# Maturing a Minibinder Against a CYTH Domain, One Substitution at a Time

## The target and its site

The target is a CYTH domain-containing protein from Flavobacteriales, and the sequence used here may be one domain of it. CYTH domains are a widespread family, many of whose members act on substrates that carry a triphosphate group.

Target sequence: MNATPTAFLEIEHKFVVKKDFNRDALFAGCRALAPEREKALTVTDTYYLPPGQADCIYRHRIDKEIQQLTLKSRGGDNEVRTEINLDLGASRSQSDAVEAWMGVIGALPGYGIVKEIRVFDFPDCEVVYYEAIHKTKQICCVEFEAKYADSEEEGLAILQRYEEQLGFDATQREKVNLFDLLVTAQS

The site has two faces. One is a helix displaying Q94, D96, A97, A100, W101, V104 and I105: a mostly greasy surface with a large aromatic ring at its center and an acidic residue toward one end. The other is a group of strands offering Y58, L69, L71, T82, I84 and L86, with T6, P50 and D55 on nearby loops.

The binder is a 65-residue minibinder with two helices and three short strands.

Starting binder sequence: MDFADMSIEELLDWLSENNERFSFEMSDGVATFSFRDGRGHDRRFRLNAEQLEALAEMLRFALRQ

In silico complex, binder last:
Amino acid sequence: MNATPTAFLEIEHKFVVKKDFNRDALFAGCRALAPEREKALTVTDTYYLPPGQADCIYRHRIDKEIQQLTLKSRGGDNEVRTEINLDLGASRSQSDAVEAWMGVIGALPGYGIVKEIRVFDFPDCEVVYYEAIHKTKQICCVEFEAKYADSEEEGLAILQRYEEQLGFDATQREKVNLFDLLVTAQS
Amino acid sequence: MDFADMSIEELLDWLSENNERFSFEMSDGVATFSFRDGRGHDRRFRLNAEQLEALAEMLRFALRQ
């Protein structure tokens, strides 16, 4: 399957790690598994909450090459979420238009999170380490995202396999989404 | 009202009746939304057909109740 459907299920597990987490050991472990691609990027993510019963959230992501608008389900199962992507290409002239559009649909204000990301891309999984900053708060995470799974059960099995190979304990999975951990949490 | 069954035009009509005013036109396969931001600046948001389909799906999902 080469084209991602407009709406699909994102199946992922997250682990919150401390600042002194041995990321070099993680990176070496990922490289030993022969990823198809490894990349490092800085993104600026702006999150917007639609009005009303907001069981979803928008994310406008900009890096040095591309920008994307994403809608994700929120508040339910944060490990299996509906995701819809709108690729906006490389045009930076539309960044201010996206914010203004959010005003039209009543989703202001935006909440900015800057992330430094390392991505290891495998045929059936994406392993990501990132450091995320909102104002003065910082959080570091490792995430595992299943790709192209035919079912939720298959996706979860894929994640568990990578977690075990890379030494992540299932009891340490964080089920609270990043926005709520970093932006809405008081502690 | 079932937003899942609405065309993009129906979604935009509903949105304009319930939110800030904007204009919308199609030219050469590109949808152009024109509106004024909160600072009073004229803004354009331009989407091709595939992008417009994704936007419509986002609206349908976000507006469901």

Its strand residues F33, F35 and F45 lie against the target's helix, and R43 forms a salt bridge with the target's D96. Its second helix runs along the target's strands, with Q51, L55, M58 and F61 making much of the contact. No laboratory measurement stands behind what follows: the structures and the verdicts on binding are all computed by a model. Each trial is judged against the baseline, meaning the best design so far.

## The start of the second helix, and the strand facing W101

Trial 1 makes two substitutions, V30A/A54V. V30 is on the binder's second strand and has no steady contact with the target. A54 is near the start of the second helix, where its small methyl group meets the target's L86. The pair is predicted to improve binding, and it becomes the new baseline. V54 still meets L86 and now reaches T6 as well, while A30 remains out of contact. Valine's larger greasy side chain probably covers more of this nonpolar patch, though the two substitutions were not tested apart.

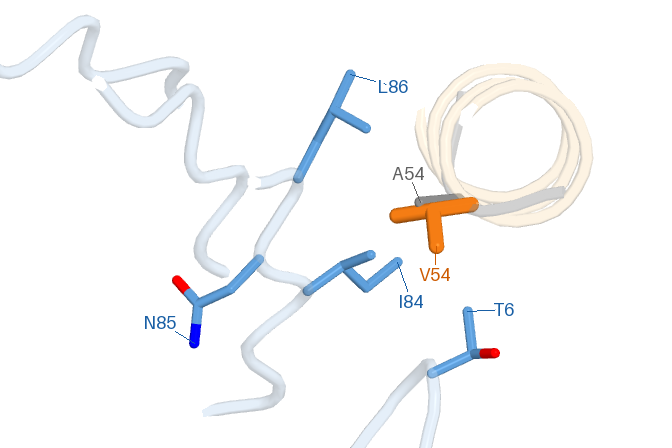
Close-up of A54V, with the old side chain in gray, the new one in orange and the target's T6, I84, N85 and L86 in blue. In every panel, a dashed line is a polar contact in that particular model; the text counts only contacts that most of the models share.

Trial 2 substitutes F35E on the second strand. In the baseline, F35 lies against A100, W101 and V104 on the target's helix, so an aromatic ring gives way to a negative charge. The change is predicted to be tolerated, with binding about level, and the baseline stays. The binder shifts in its modelled pose. E35 ends up near the target's D96, which carries the same charge, but the binder's R21 now forms a salt bridge with D96. That new attraction may offset what is lost with the ring.

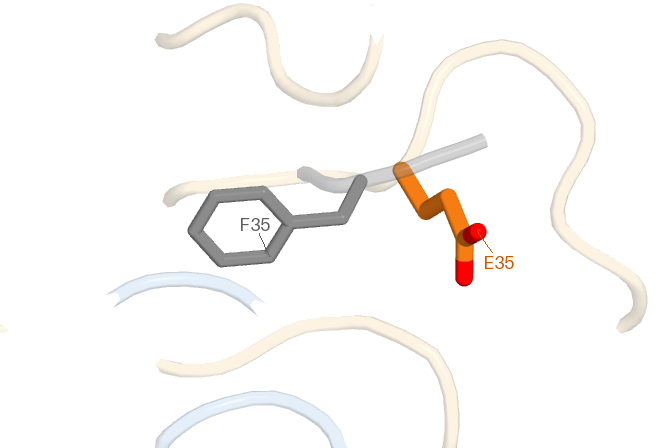
Close-up of F35E, with the old binder laid onto the new pose and no target residue close enough to be drawn.

Trial 3 substitutes L55W, midway along the second helix. L55 sits between the two faces of the site, touching both L86 and W101. The tryptophan is predicted to bind worse, and the baseline is kept. W55 still meets W101 but loses L86, and the binder's L12 and F33 lose their own contacts with W101. The likely reason is size: the larger ring seems to disturb its neighbors without holding both sides.

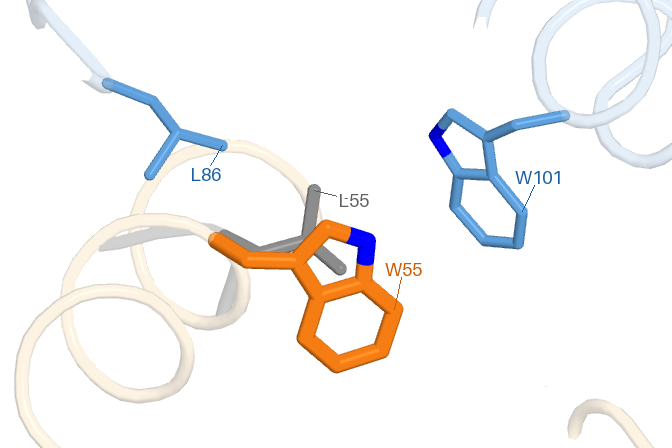
Close-up of L55W, with the target's L86 and W101.

## The second helix against the strands

Trial 4 pairs M58Q/F61Y. M58 reaches into a broad pocket lined by Y58, L69, L71, I84 and L86 of the target. F61, one turn further on, rests against C56, L71, S73, T82 and I84. Together the substitutions are predicted to be strongly damaging, so the baseline does not change. The model no longer places the binder with confidence, which leaves no new contacts to interpret. Putting glutamine's polar amide in a mostly greasy pocket is a plausible cause, but this trial cannot separate it from the tyrosine.

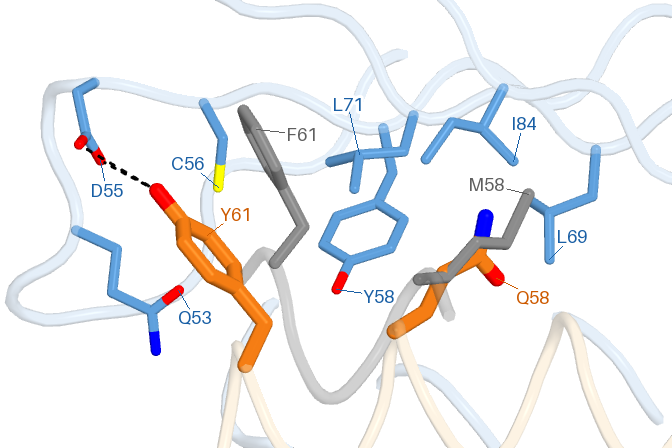
Close-up of M58Q and F61Y, with the target's Q53, D55, C56, Y58, L69, L71 and I84.

Trial 5 substitutes Q51M, at the beginning of the same helix. Q51 touches L86, and its side chain hydrogen-bonds to the backbone of the target's D87. Methionine is about as long but lacks the amide. Binding is predicted to be far worse, and the baseline stands. Again there is no reliable pose to read. Losing the hydrogen bond to D87 is the simplest explanation, since methionine's side chain cannot replace it.

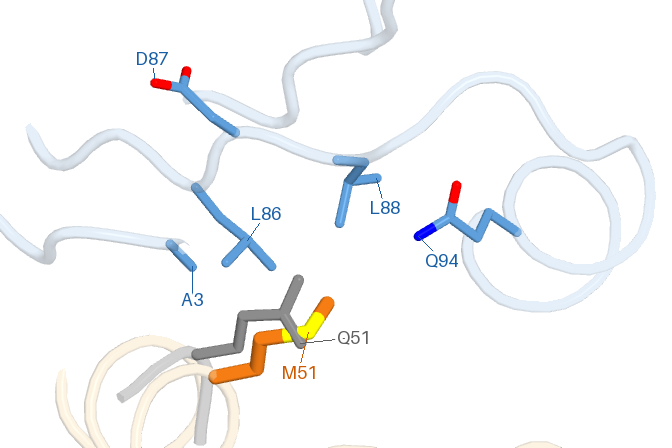
Close-up of Q51M, with the target's A3, L86, D87, L88 and Q94.

Trial 6 pairs E57Q/M58R. E57 lies at the edge of the site, against T6 and I84, and M58 fills the pocket described above. One substitution removes a negative charge and the other introduces a positive one. The pair is predicted to impair binding severely, and the baseline remains in place. The new pose is too uncertain to supply contacts. Arginine's charge is poorly suited to greasy surroundings, which may be the larger problem, but E57Q was not tried alone.

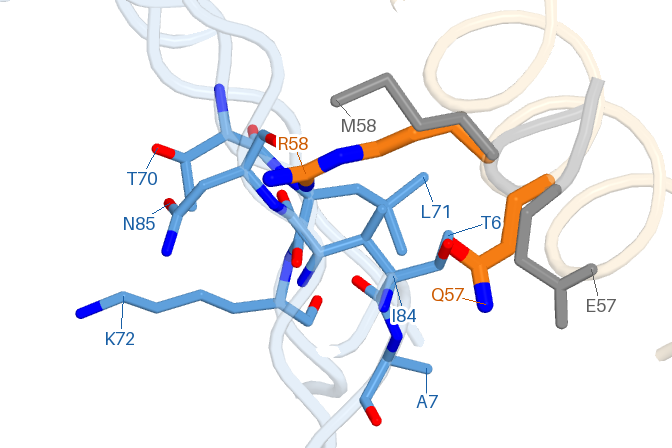
Close-up of M58R and E57Q, with the variant laid onto the earlier design's pose and the target's T6, A7, T70, L71, K72, I84 and N85.

## Around W101 and the loop near V104

Trial 7 pairs F35W/L55I. F35 touches A100, W101 and V104, and L55 bridges L86 and W101. Both replacements stay hydrophobic, one larger and the other the same size but differently branched. This combination is predicted to diminish binding greatly, and the baseline holds. W35 keeps only A100, and I55 keeps only W101. Changes in bulk and shape seem to cost contacts here even when greasiness is preserved, although the share due to each is unknown.

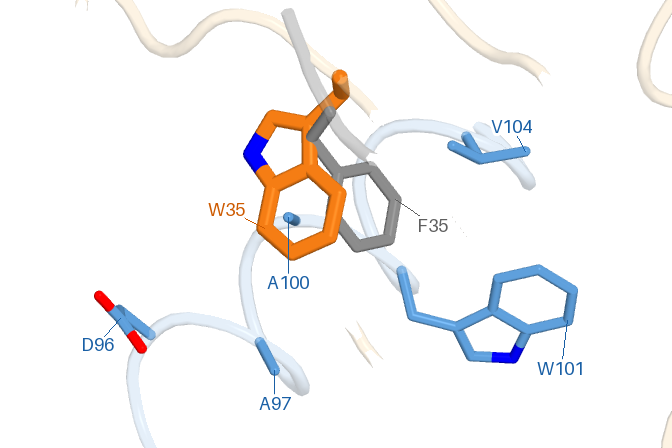
Close-up of F35W, with the target's D96, A97, A100, W101 and V104.

Trial 8 pairs N19P/R46Q. N19, on the loop between the first helix and the first strand, lies against V104. R46, on the third strand, hydrogen-bonds to the target's Q94 through its backbone. The pair is predicted to bind worse, and the baseline is unchanged. Q46 keeps the bond to Q94, as a backbone contact can survive a change of side chain. P19 loses V104, and L12 and L15 also lose contacts with the target's helix. The loss at the loop may contribute, but the pair leaves this open.

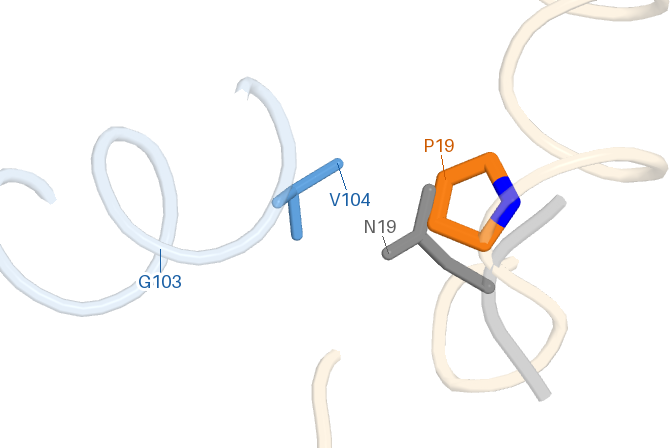
Close-up of N19P, with the target's G103 and V104.

## The end of the second helix

Trial 9 substitutes A62Q alone. A62 is near the end of the second helix, where its short side chain only grazes C56, Y58 and L71. The glutamine is predicted to boost binding, and it is carried into the new baseline. Q62 rests against P50, Y58 and I105, and its side chain hydrogen-bonds to both Y58 and the backbone of I105. A longer, polar side chain probably succeeds here because it can reach partners that alanine cannot.

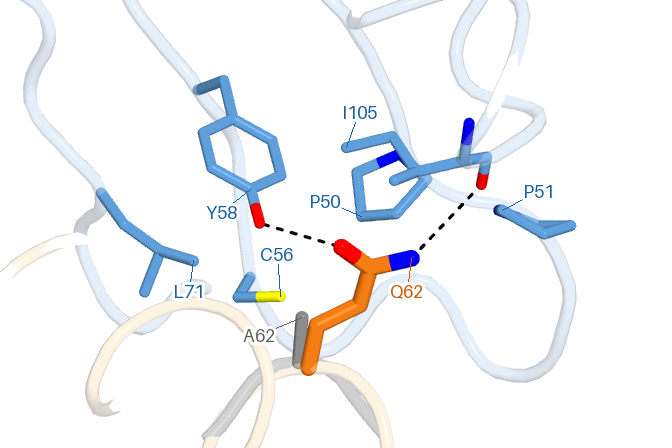
Close-up of A62Q, with the target's P50, P51, C56, Y58, L71 and I105.

## The core around W101

Trial 10 pairs F22Y/L59F. F22, on the first strand, lies against W101 and V104, while L59, on the second helix, meets W101 from another side. Both new side chains are aromatic and larger than the old ones. The pair is predicted to be heavily damaging, and the baseline stays put. Y22 gains a hydrogen bond to W101 and keeps V104, and F59 still touches W101. However, L12 and L15 lose contacts with W101, and L15 also loses V104. Crowding is one possible reason, but these contacts do not fully explain so large a drop.

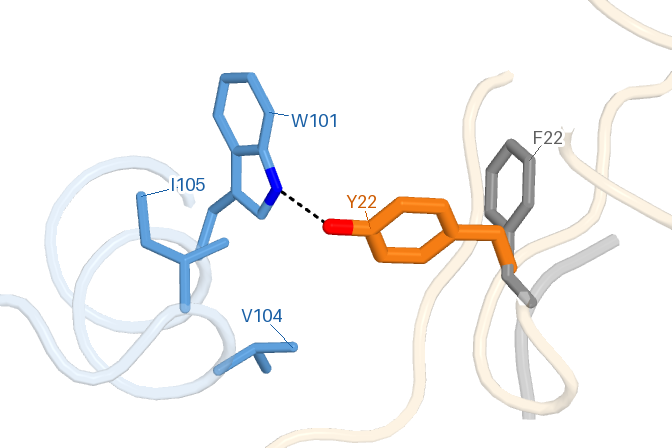
Close-up of F22Y, with the old binder laid onto the new pose and the target's W101, V104 and I105.

Trial 11 pairs F35L/R44I. F35 holds its place against A100, W101 and V104. R44, on the third strand, just brushes A97. The pair is predicted to be advantageous, and it sets the new baseline. L35 keeps all three of F35's contacts, and I44 stays at the margin, near Q94 and A97. Elsewhere, the side chain of R21 hydrogen-bonds to the backbone of G103, and R43 gains contact with A97 and A100. The smaller leucine may let neighboring residues settle closer, but R44I could also have a part in the gain.

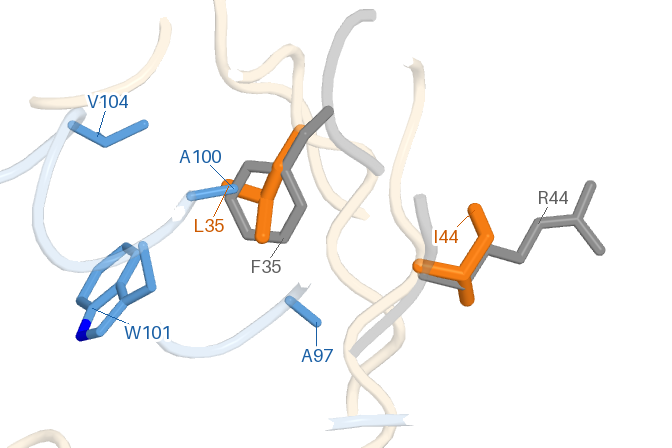
Close-up of F35L and R44I, with the target's A97, A100, W101 and V104.

Trial 12 pairs F22L/L35P. F22 touches W101 and V104, and L35 touches A100, W101 and V104. The pair is predicted to bind far worse, and the baseline is retained. L22 keeps both of its contacts. P35 loses V104, and L15, F45 and V54 each lose a contact too. Proline has no backbone N–H and often disrupts strands, so it is the likelier culprit, though not an isolated one.

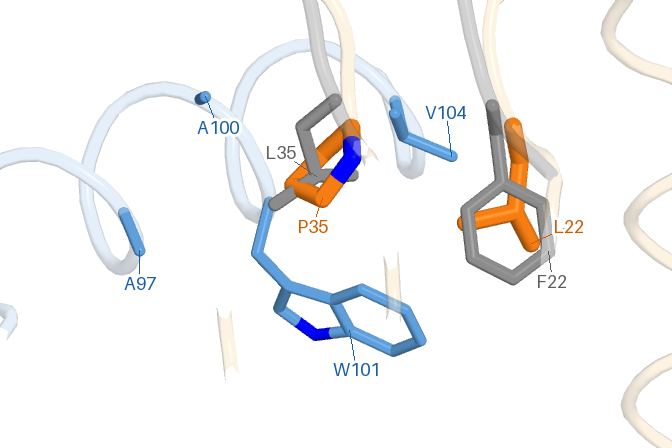
Close-up of L35P and F22L, with the target's A97, A100, W101 and V104.

## The edges of the interface

Trial 13 pairs N48D/F61Y. N48 sits on a loop away from the target, and F61 lies against C56, L71, S73 and T82. Predicted binding is essentially unchanged, so the baseline is not replaced. D48 stays out of contact. Y61 keeps most of F61's contacts, exchanging S73 for I84. The added hydroxyl appears acceptable here, probably because the aromatic ring is preserved.

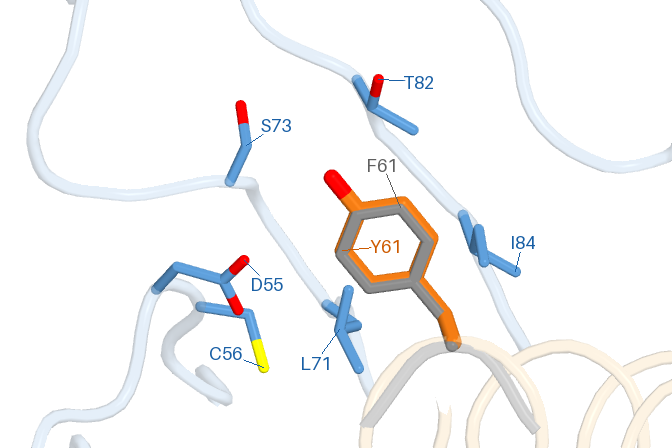
Close-up of F61Y, with the target's D55, C56, L71, S73, T82 and I84.

Trial 14 pairs L15F/V54I. L15, on the first helix, touches W101 and V104, while V54 touches T6 and L86. The pair is predicted to be tolerated, with no clear gain or loss, and the baseline is kept. F15 moves to I105, and I54 keeps L86 but not T6. Q62 also loses its bond to the backbone of I105. Both positions remain hydrophobic, which may be why the effect is small.

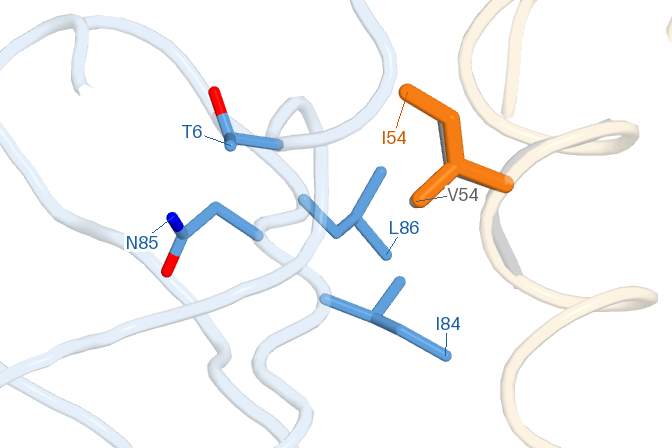
Close-up of V54I, with the target's T6, I84, N85 and L86.

Trial 15 pairs R21V/Q65Y. R21's side chain hydrogen-bonds to the backbone of G103, and Q65, at the binder's tail, is only marginally in reach of D55. Binding is predicted to be about as good as before, and the baseline remains. V21 loses the hydrogen bond and merely skims V104, whereas Y65 gains contact with the target's A54 and D55. One change may balance the other, but the pair cannot show this.

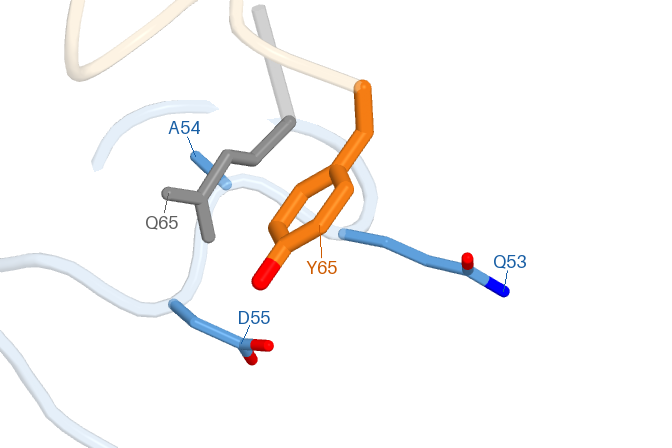
Close-up of Q65Y, with the target's Q53, A54 and D55.

## The finished interface

The best design is the one reached in trial 11. It carries V30A, A54V, A62Q, F35L and R44I, and is predicted to bind far better than the starting binder.

Final binder sequence: MDFADMSIEELLDWLSENNERFSFEMSDGAATFSLRDGRGHDRIFRLNAEQLEVLAEMLRFQLRQ

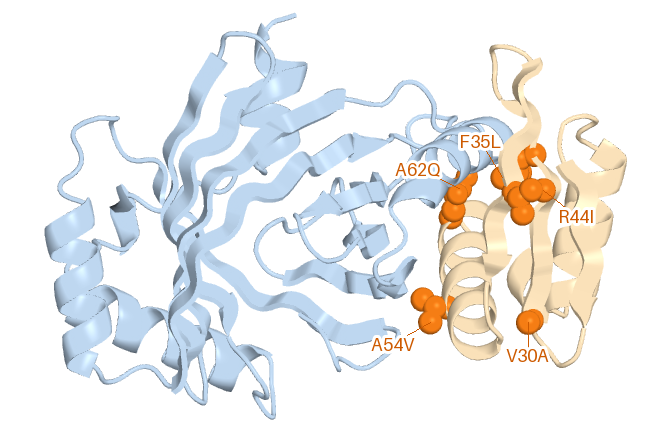
The whole final complex, with the target in pale blue, the binder in pale orange and the side chains that differ from the start shown as orange spheres.

## What this target wants from a binder

The predictions favor a hydrophobic cluster around the target's W101, built from L15, F22, F33, L35, F45, L55 and L59. Size matters within it. At position 55, leucine is favored over tryptophan, and isoleucine appeared only in a damaging pair. At position 35, leucine came with a gain, while tryptophan and proline came with large losses. Glutamate was tolerated there, but only with a shifted pose, so greasiness is not an absolute requirement.

Along the target's strands, the predictions favor a long, uncharged, greasy side chain at position 58: both pairs that put glutamine or arginine there fared very badly. An aromatic ring suits position 61, where tyrosine can be tolerated, and a branched hydrophobic residue suits position 54.

Polar side chains are favored where they have a definite partner. Q62 is the clearest case, since it was tested alone, and Q51 appears equally worth keeping for its bond to D87. R43 complements the acidic D96, although no trial altered it. R21's bond to G103 looks less essential, as its loss was tolerated alongside Q65Y.

What the predictions advise against is polarity in the pocket around M58, extra bulk beside W101, and proline in the strand at position 35. Proline in the loop at position 19 is also suspect, though it was tried only together with R46Q.